# Fitting an antibody to an acidic acyl carrier protein

A surface crowded with carboxylates poses a chemical problem: a binder that covers them displaces their water and must offer something in return, while also accommodating the nonpolar side chains among them. The target here was such a protein, an acyl carrier protein from Clostridia.

Target sequence: MVLEKVKAILSEQFDVEEDSITPDTNLSEDLEADSLDVVDLLMSIEDEFEIEVPDEEIENIKTVDQLVKYIEANMK

Starting antibody Fv: VH: QVQLVQSGAEVKKPGSSVKVSCKASGYDLARYTLHWVRQAPGQGLEWIGYINLRRGQLEYNQKFKDKATITADESTNTAYMELSSLRSEDTAVYYCARFLISGSYWGQGTLVTVSS VL: DIQMTQSPSTLSASVGDRVTITCSASSSVHRLHWYQQKPGKAPKLLIYTNSNLKSGVPARFSGSGSGTEFTLTISSLQPDDFATYYCHQDLRYVRTFGQGTKVEVK

Co-folded model of the target and the binder:
């Protein structure tokens, strides 16, 4: 489902175990993301789910759960 | 634990060059963006540029494009910044830094003094 | 290039004062960060992405704003807060600092 696909993307991009990623995982703080990581994540999410994520929206998305909910609200 | 340790202070004559090192520990320097920032005495912070080896990216502030050369050596986990054609106006503390969305790590700074 | 202009450049204040520092961008930015710097030390991150308080930073610090106008507030100034403050934007990969605001003893 959306959560499992998101965990797979994050696991690949950040070199962490999928099982260590939970809905409460903070995308920037727990994964130590920088601004280039945000660009890569946006591209992966947009490709996987065929949605658009404006730059300003990603700044409001802090946790895995929030990202999943955004994706679910914007996919068909 | 992430640390950035810079080379020691330098005193240089006008027209010469200097190479400042920044050794990273606690992470793989090649995977993340490393920035250089300077601060002249009594002045604010100025961004110089960054390098990201994994992405093959190297960017400079236009002001420093002809002054600074940023490189990195993955095998020693060390970044470098060379300043050329030094002038007294280049006297400053030079920092290397890793900027995260929710954090930052800074080297201790390297004072470069340009005087005759 | 995005210009970041801080106001004021210098601020004289007493312990207990509410301090407000503003940062204006020449065009819209999405991530605005606030740093504190004390003499002889590297800058320290206080607020990231407009309003998020960095772990370990006292709750008297807060950030607000979006687009082109941003504010750092210290609700009740403490002796440890006399320092210089910088705003910092990272739109795309280009980094710009404001010129700094020195908060000094009145």
């Amino acid at each position: 489902m959306v959560l499992e696909k998101v965990k797979a993307i994050l696991s690949e991009q950040f070199d962490v175990e999928e099982d260590s990623i939970t809905p409460d995982t903070n995308l920037s703080e727990d994964l130590e993301a920088d601004s280039l990581d945000v660009v890569d994540l946006l591209m992966s999410i947009e490709d996987e789910f065929e949605i658009e994520v404006p730059d300003e929206e990603i700044e409001n998305i802090k946790t895995v759960d929030q990202l999943v909910k955004y994706i679910e609200a914007n996919m068909k | 634990q992430v640390q950035l340790v810079q080379s020691g202070a330098e005193v240089k004559k006008p027209g010469s060059s200097v190479k400042v090192s920044c050794k990273a520990s606690g992470y793989d320097l090649a995977r993340y963006t490393l920035h250089w920032v300077r601060q002249a005495p009594g002045q604010g912070l100025e961004w110089i540029g960054y390098i990201n080896l994994r992405r093959g990216q190297l960017e400079y502030n236009q002001k420093f494009k002809d002054k600074a050369t940023i490189t990195a050596d993955e095998s020693t986990n060390t970044a470098y910044m060379e300043l050329s054609s030094l002038r007294s106006e280049d006297t400053a503390v030079y920092y290397c830094a890793r900027f995260l969305i929710s954090g930052s790590y800074w080297g201790q700074g390297t004072l470069v003094t340009v005087s005759s | 290039d995005i210009q970041m202009t801080q106001s004021p450049s210098t601020l004289s204040a007493s312990v207990g004062d509410r301090v407000t520092i503003t940062c204006s961008a020449s065009s819209s930015v999405h991530r605005l960060h606030w740093y504190q710097q004390k003499p002889g030390k590297a800058p320290k991150l206080l607020i990231y992405t407009n309003s998020n308080l960095k772990s370990g930073v006292p709750a008297r610090f807060s950030g607000s704003g979006s687009g082109t106008e941003f504010t750092l507030t210290i609700s009740s100034l403490q002796p440890d807060d006399f320092a210089t403050y910088y705003c910092h934007q990272d739109l795309r990969y280009v980094r710009t600092f404001g010129q700094g605001t020195k908060v000094e003893v009145k």

Numbering runs sequentially along each chain rather than following an antibody scheme. Antibody residues are marked heavy or light, and the residues they contact belong to the target. All structures and binding changes came from a model's predictions of each interface, with nothing measured. Each candidate was built on the running best and compared with it.

## Heavy Leu100Asp

Heavy Leu100Asp scored far below the starting design. The CDR-H3 leucine had rested against target Glu32, so a short acid there may have been repelled. The candidate had no reliable modelled pose in which to check this.

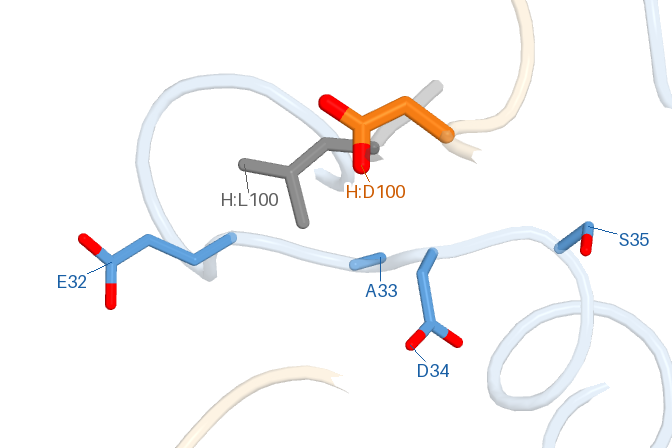
Heavy Leu100Asp near target Glu32 and Asp34, with the old side chain gray, the new one orange and target residues blue. The close-ups each come from a single predicted structure, whose polar contacts are dashed; the text goes by what most predictions agree on, which may be fewer bonds.

## Heavy Ile101Gln

Predicted affinity fell sharply with heavy Ile101Gln. The isoleucine had nestled among target Ser28, Asp34, Ser35 and Val38, its backbone hydrogen-bonded to that of Ala33. The model could not place this candidate confidently, but a polar amide plausibly filled that niche poorly.

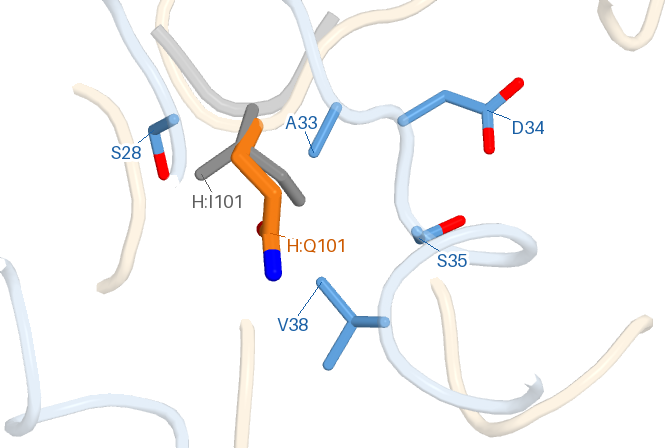
Heavy Ile101Gln among target Ser28, Ala33, Asp34, Ser35 and Val38.

## Light Tyr93Trp

Light Tyr93Trp was predicted to bind worse. The CDR-L3 tyrosine had lain against target Leu36. Tryptophan may have been too bulky, although the pose was too uncertain to tell.

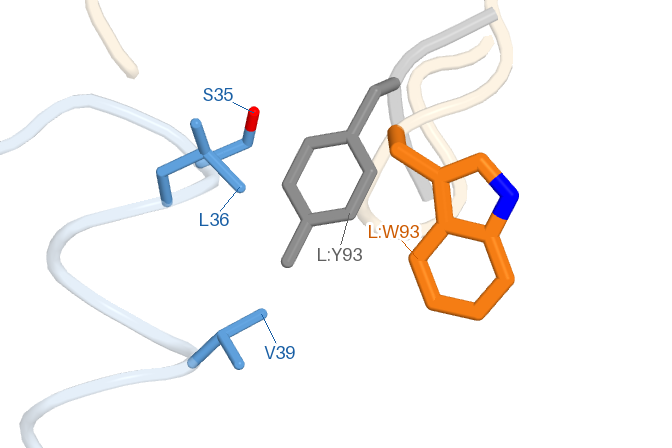
Light Tyr93Trp beside target Ser35, Leu36 and Val39.

## Heavy Ile101Leu + light His30Ile + light Arg95Phe

Predicted affinity rose with heavy Ile101Leu + light His30Ile + light Arg95Phe, and this candidate became the running best. Heavy Leu101 kept the isoleucine's contacts and also packed against target Ala33. Light Ile30, like the histidine, lay along Asp55, Glu56 and Glu59. At light position 95, a hydrogen bond to Ser35 gave way to packing against Leu36.

Elsewhere, light Asp90 settled against Ser35 and light Tyr48 lost its packing with Glu29. Better nonpolar coverage may explain the gain, but no swap was tested alone.

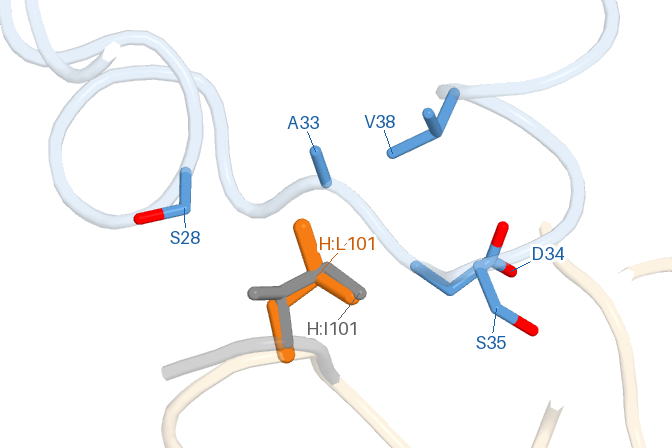
Heavy Ile101Leu among target Ser28, Ala33, Asp34, Ser35 and Val38.

## Heavy Leu100Asp

On this new background, heavy Leu100Asp scored below the running best. The leucine had only grazed target Glu32, Ala33 and Asp34, whereas aspartate put its negative charge close to Glu32, a probably unfavorable placement. Light Ile30 also lost contact with Glu56.

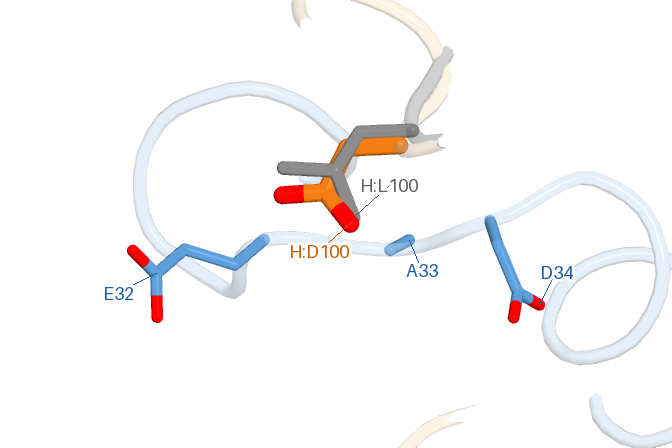
Heavy Leu100Asp beside target Glu32, Ala33 and Asp34.

## Heavy Phe99Tyr

The predicted effect of heavy Phe99Tyr was negative. Either ring merely brushed target Asp34. Heavy Arg55 gained a salt bridge to Asp34 while light Ile30 left Glu56, changes that did not clearly explain the loss.

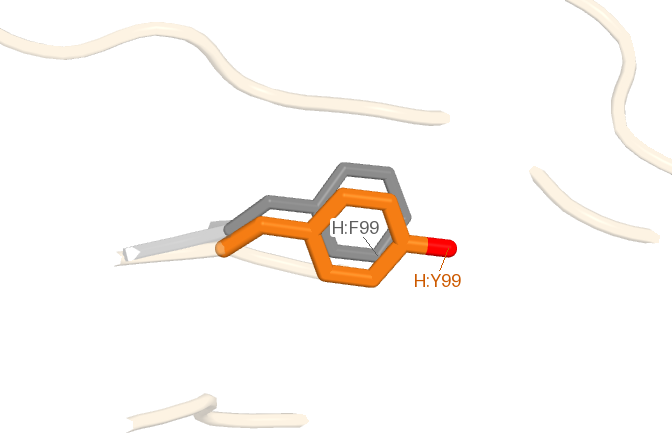
Heavy Phe99Tyr, with no target residue near enough to be drawn.

## Heavy Arg31Lys + heavy Leu101Asn + light Tyr93Phe

Heavy Arg31Lys + heavy Leu101Asn + light Tyr93Phe was predicted to bind far worse. Heavy Lys31 kept the salt bridge to target Asp15 without arginine's packing, and light Phe93 still met Leu36. Heavy Asn101 hydrogen-bonded to Ser28 and the Ser35 backbone and retained the Ala33 backbone bond, but its packing shrank to Asp34. Considering the earlier glutamine result, lost nonpolar packing was a plausible cause, though not an isolated one.

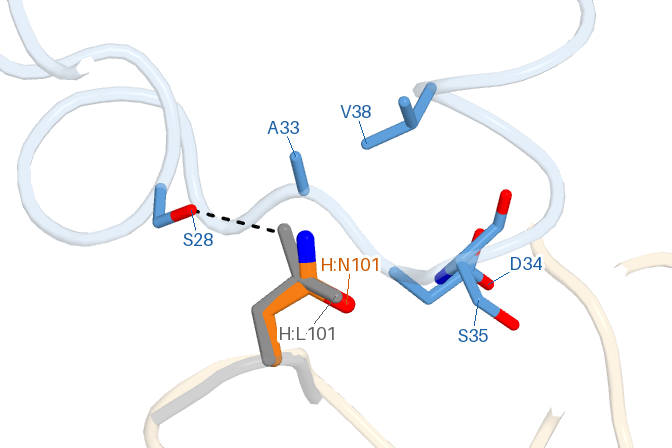
Heavy Leu101Asn among target Ser28, Ala33, Asp34, Ser35 and Val38.

## Heavy Tyr32Lys + heavy Phe99Leu

With heavy Tyr32Lys + heavy Phe99Leu, predicted affinity increased, and both swaps were carried forward. Heavy position 32 went from grazing target Glu32 to grazing Phe14, while heavy 99 still only skimmed Asp34. The benefit may have been indirect: heavy Arg54 gained a salt bridge to Glu12 and heavy Tyr105 a hydrogen bond to Glu32, although light Ile30 lost Glu56. The added positive charge may also have suited the acidic surface.

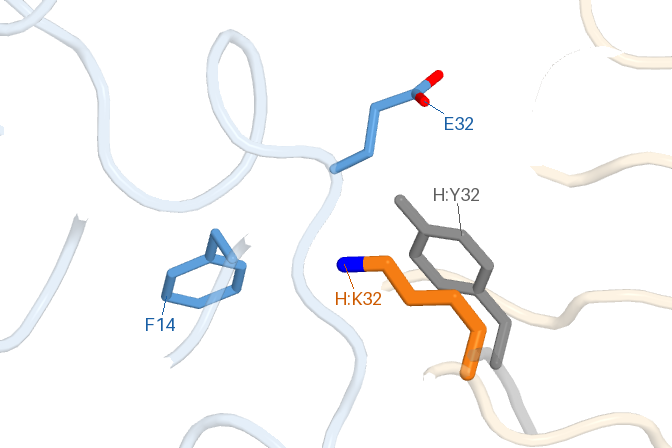
Heavy Tyr32Lys near target Phe14 and Glu32.

## Heavy Asn52Arg

Heavy Asn52Arg scored above the running best and replaced it. The CDR-H2 asparagine had made no consistent contact. Arginine packed against target Leu36 and formed salt bridges with Asp37 and Asp40. Its long hydrocarbon stem and charged tip suit a helix that presents a leucine beside acids. This apparently outweighed heavy Arg54 losing its bonds to Glu12 and the Gln13 backbone.

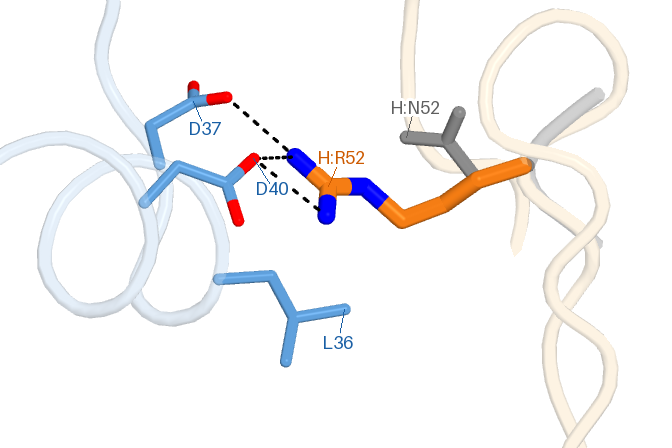
Heavy Asn52Arg beside target Leu36, Asp37 and Asp40.

## Heavy Leu99Lys + heavy Tyr105His + light Tyr93Glu

Predicted affinity decreased greatly with heavy Leu99Lys + heavy Tyr105His + light Tyr93Glu. Previously, heavy Leu99 had brushed target Asp34, heavy Tyr105 had hydrogen-bonded to Glu32, and light Tyr93 had covered Leu36. Putting an acid beside that leucine could have been costly, but no trustworthy pose emerged and the swaps could not be separated.

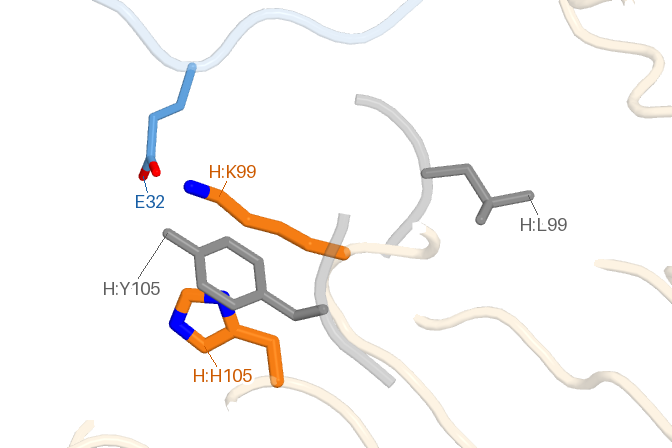
Heavy Leu99Lys and Tyr105His near target Glu32, with the variant laid onto the earlier design's pose.

## Heavy Arg31Lys + heavy Thr33Trp

Heavy Arg31Lys + heavy Thr33Trp scored far below the running best. Lysine preserved the contacts with target Asp15. Tryptophan traded threonine's hydrogen bond to Asp34 for packing against Leu36, Asp37 and Asp40. Heavy Arg52 lost its packing with Leu36, heavy Arg55 its packing with Asp40, and heavy Tyr105 its bond to Glu32. The large ring may have crowded its neighbors, and gains elsewhere, including a salt bridge from heavy Arg98 to Asp34, did not compensate.

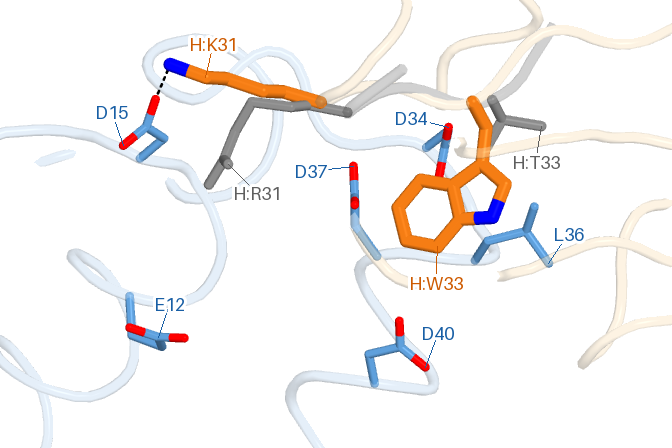
Heavy Thr33Trp and Arg31Lys with target Asp15, Asp34, Leu36, Asp37 and Asp40.

## Heavy Arg31His + light Asp90Thr

For heavy Arg31His + light Asp90Thr, the predicted effect was negative. Histidine, shorter and mostly uncharged, gave up the salt bridge and packing at target Asp15. Threonine scarcely reached Ser35, where aspartate had provided packing and a backbone hydrogen bond. Either loss could have mattered, despite light Ile30 gaining contact with Asp55.

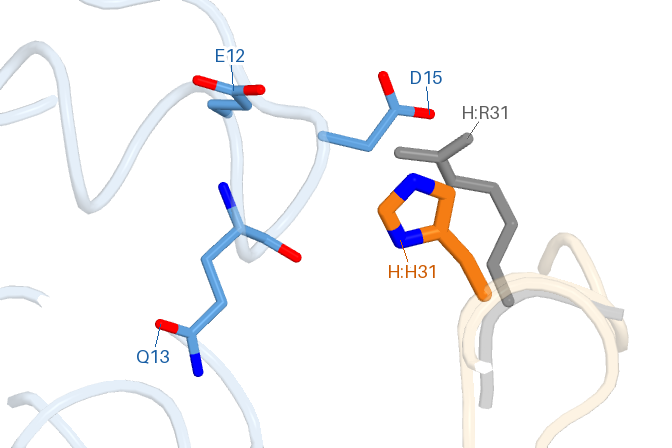
Heavy Arg31His near target Glu12, Gln13 and Asp15.

## Light Arg92Tyr

Light Arg92Tyr scored about level with the running best and was not kept. Arginine had packed against target Val39 and formed a salt bridge with Asp55. Tyrosine instead hydrogen-bonded to Asp55 and leaned against it, suggesting that a neutral donor could serve this acid too.

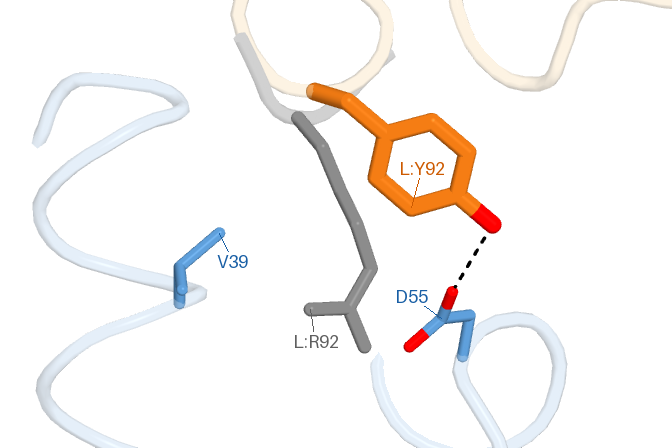
Light Arg92Tyr beside target Val39 and Asp55.

## Heavy Tyr50Ser + light Ile30Val + light Tyr48Phe

Predicted affinity fell with heavy Tyr50Ser + light Ile30Val + light Tyr48Phe. Serine lost tyrosine's contact with target Leu36, valine kept Glu59 but lost Glu56, and phenylalanine lacked the hydroxyl that had bonded to Glu29. Light Phe95 also left Leu36. These losses together probably outweighed new bonds from heavy Arg52 to Asp34 and light Arg92 to Ser35.

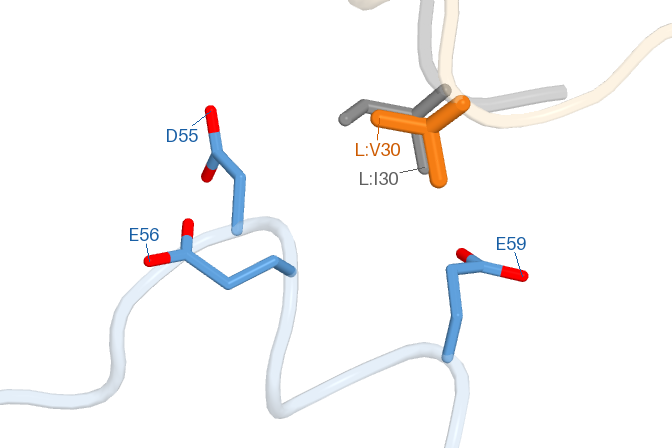
Light Ile30Val near target Asp55, Glu56 and Glu59.

## Heavy Leu100Glu

Heavy Leu100Glu left predicted affinity essentially unchanged, so leucine stayed. Glutamate brought like charge near target Glu32, but kept leucine's packing there and added Asp34, while light Ile30 gained Asp55. Charge alone therefore could not explain the aspartate results. Glutamate's longer chain may have offset the repulsion, although the background also differed.

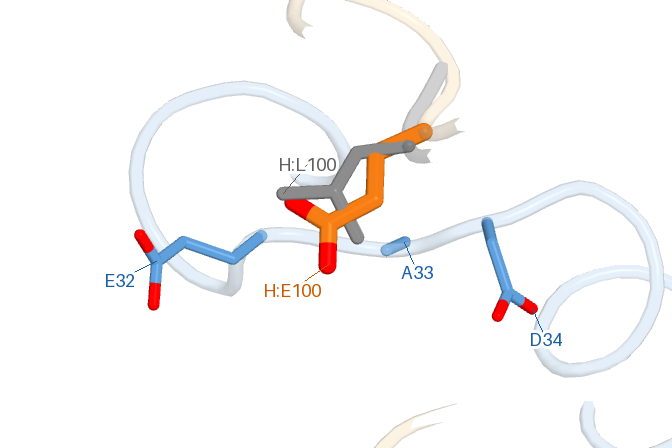
Heavy Leu100Glu beside target Glu32, Ala33 and Asp34.

## Heavy Arg31Lys + heavy Arg52Ser + light Asp90Ile

Heavy Arg31Lys + heavy Arg52Ser + light Asp90Ile was predicted to bind much worse. Heavy Lys31 retained only the salt bridge to target Asp15. Heavy Ser52 lost Asp37 and Asp40 and hardly touched Leu36, while light Ile90 lost the hold on Ser35. Heavy Arg54 took over the salt bridges and heavy Arg55 met Leu36, but light Phe95 left it. Removing heavy Arg52 probably contributed, given its earlier benefit alone.

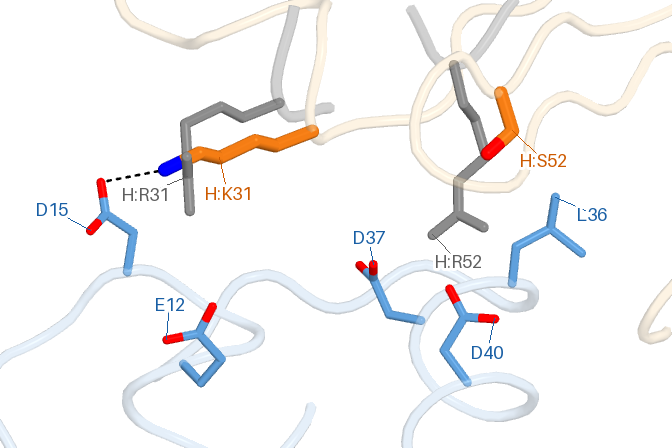
Heavy Arg52Ser and Arg31Lys with target Asp15, Leu36, Asp37 and Asp40.

## The overall best

The best design combined heavy Tyr32Lys + Asn52Arg + Phe99Leu + Ile101Leu with light His30Ile + Arg95Phe. It scored far above the start, with a confidently predicted interface.

Final sequence: VH: QVQLVQSGAEVKKPGSSVKVSCKASGYDLARKTLHWVRQAPGQGLEWIGYIRLRRGQLEYNQKFKDKATITADESTNTAYMELSSLRSEDTAVYYCARLLLSGSYWGQGTLVTVSS VL: DIQMTQSPSTLSASVGDRVTITCSASSSVIRLHWYQQKPGKAPKLLIYTNSNLKSGVPARFSGSGSGTEFTLTISSLQPDDFATYYCHQDLRYVFTFGQGTKVEVK

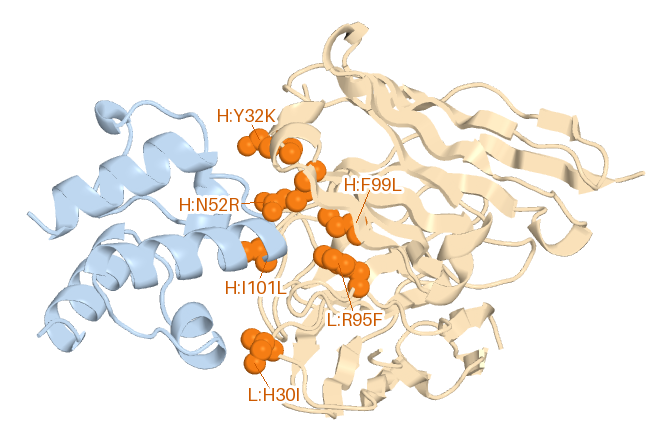
The whole final complex, target pale blue and binder pale orange, with side chains that differ from the start as orange spheres.

## What this target wants

The predictions favored nonpolar cover around target Leu36, with positive charges reaching the neighboring acids. Heavy Tyr50, light Tyr93 and light Phe95 supplied aromatic cover, and heavy Arg55 paired with Asp40. Heavy Arg52 did both jobs and was the only gain traced to a single swap. Heavy 101 favored a branched hydrocarbon against the Ala33 to Ser35 stretch.

Around this core, the favored design paired heavy Arg31 with target Asp15 and light Arg31 with Glu59. It kept hydrogen bonds from heavy Thr33 to Asp34, heavy Tyr105 to Glu32, light Tyr48 to Glu29 and light Asp90 to Ser35, though none was tested alone. Light 92 accepted arginine or tyrosine, and heavy 100 leucine or glutamate.

The predictions disfavored aspartate at heavy 100, polar amides at heavy 101, tyrosine at heavy 99 and tryptophan at light 93. Combinations that put tryptophan at heavy 33 or shortened the side chains around target Leu36 also lowered predicted affinity.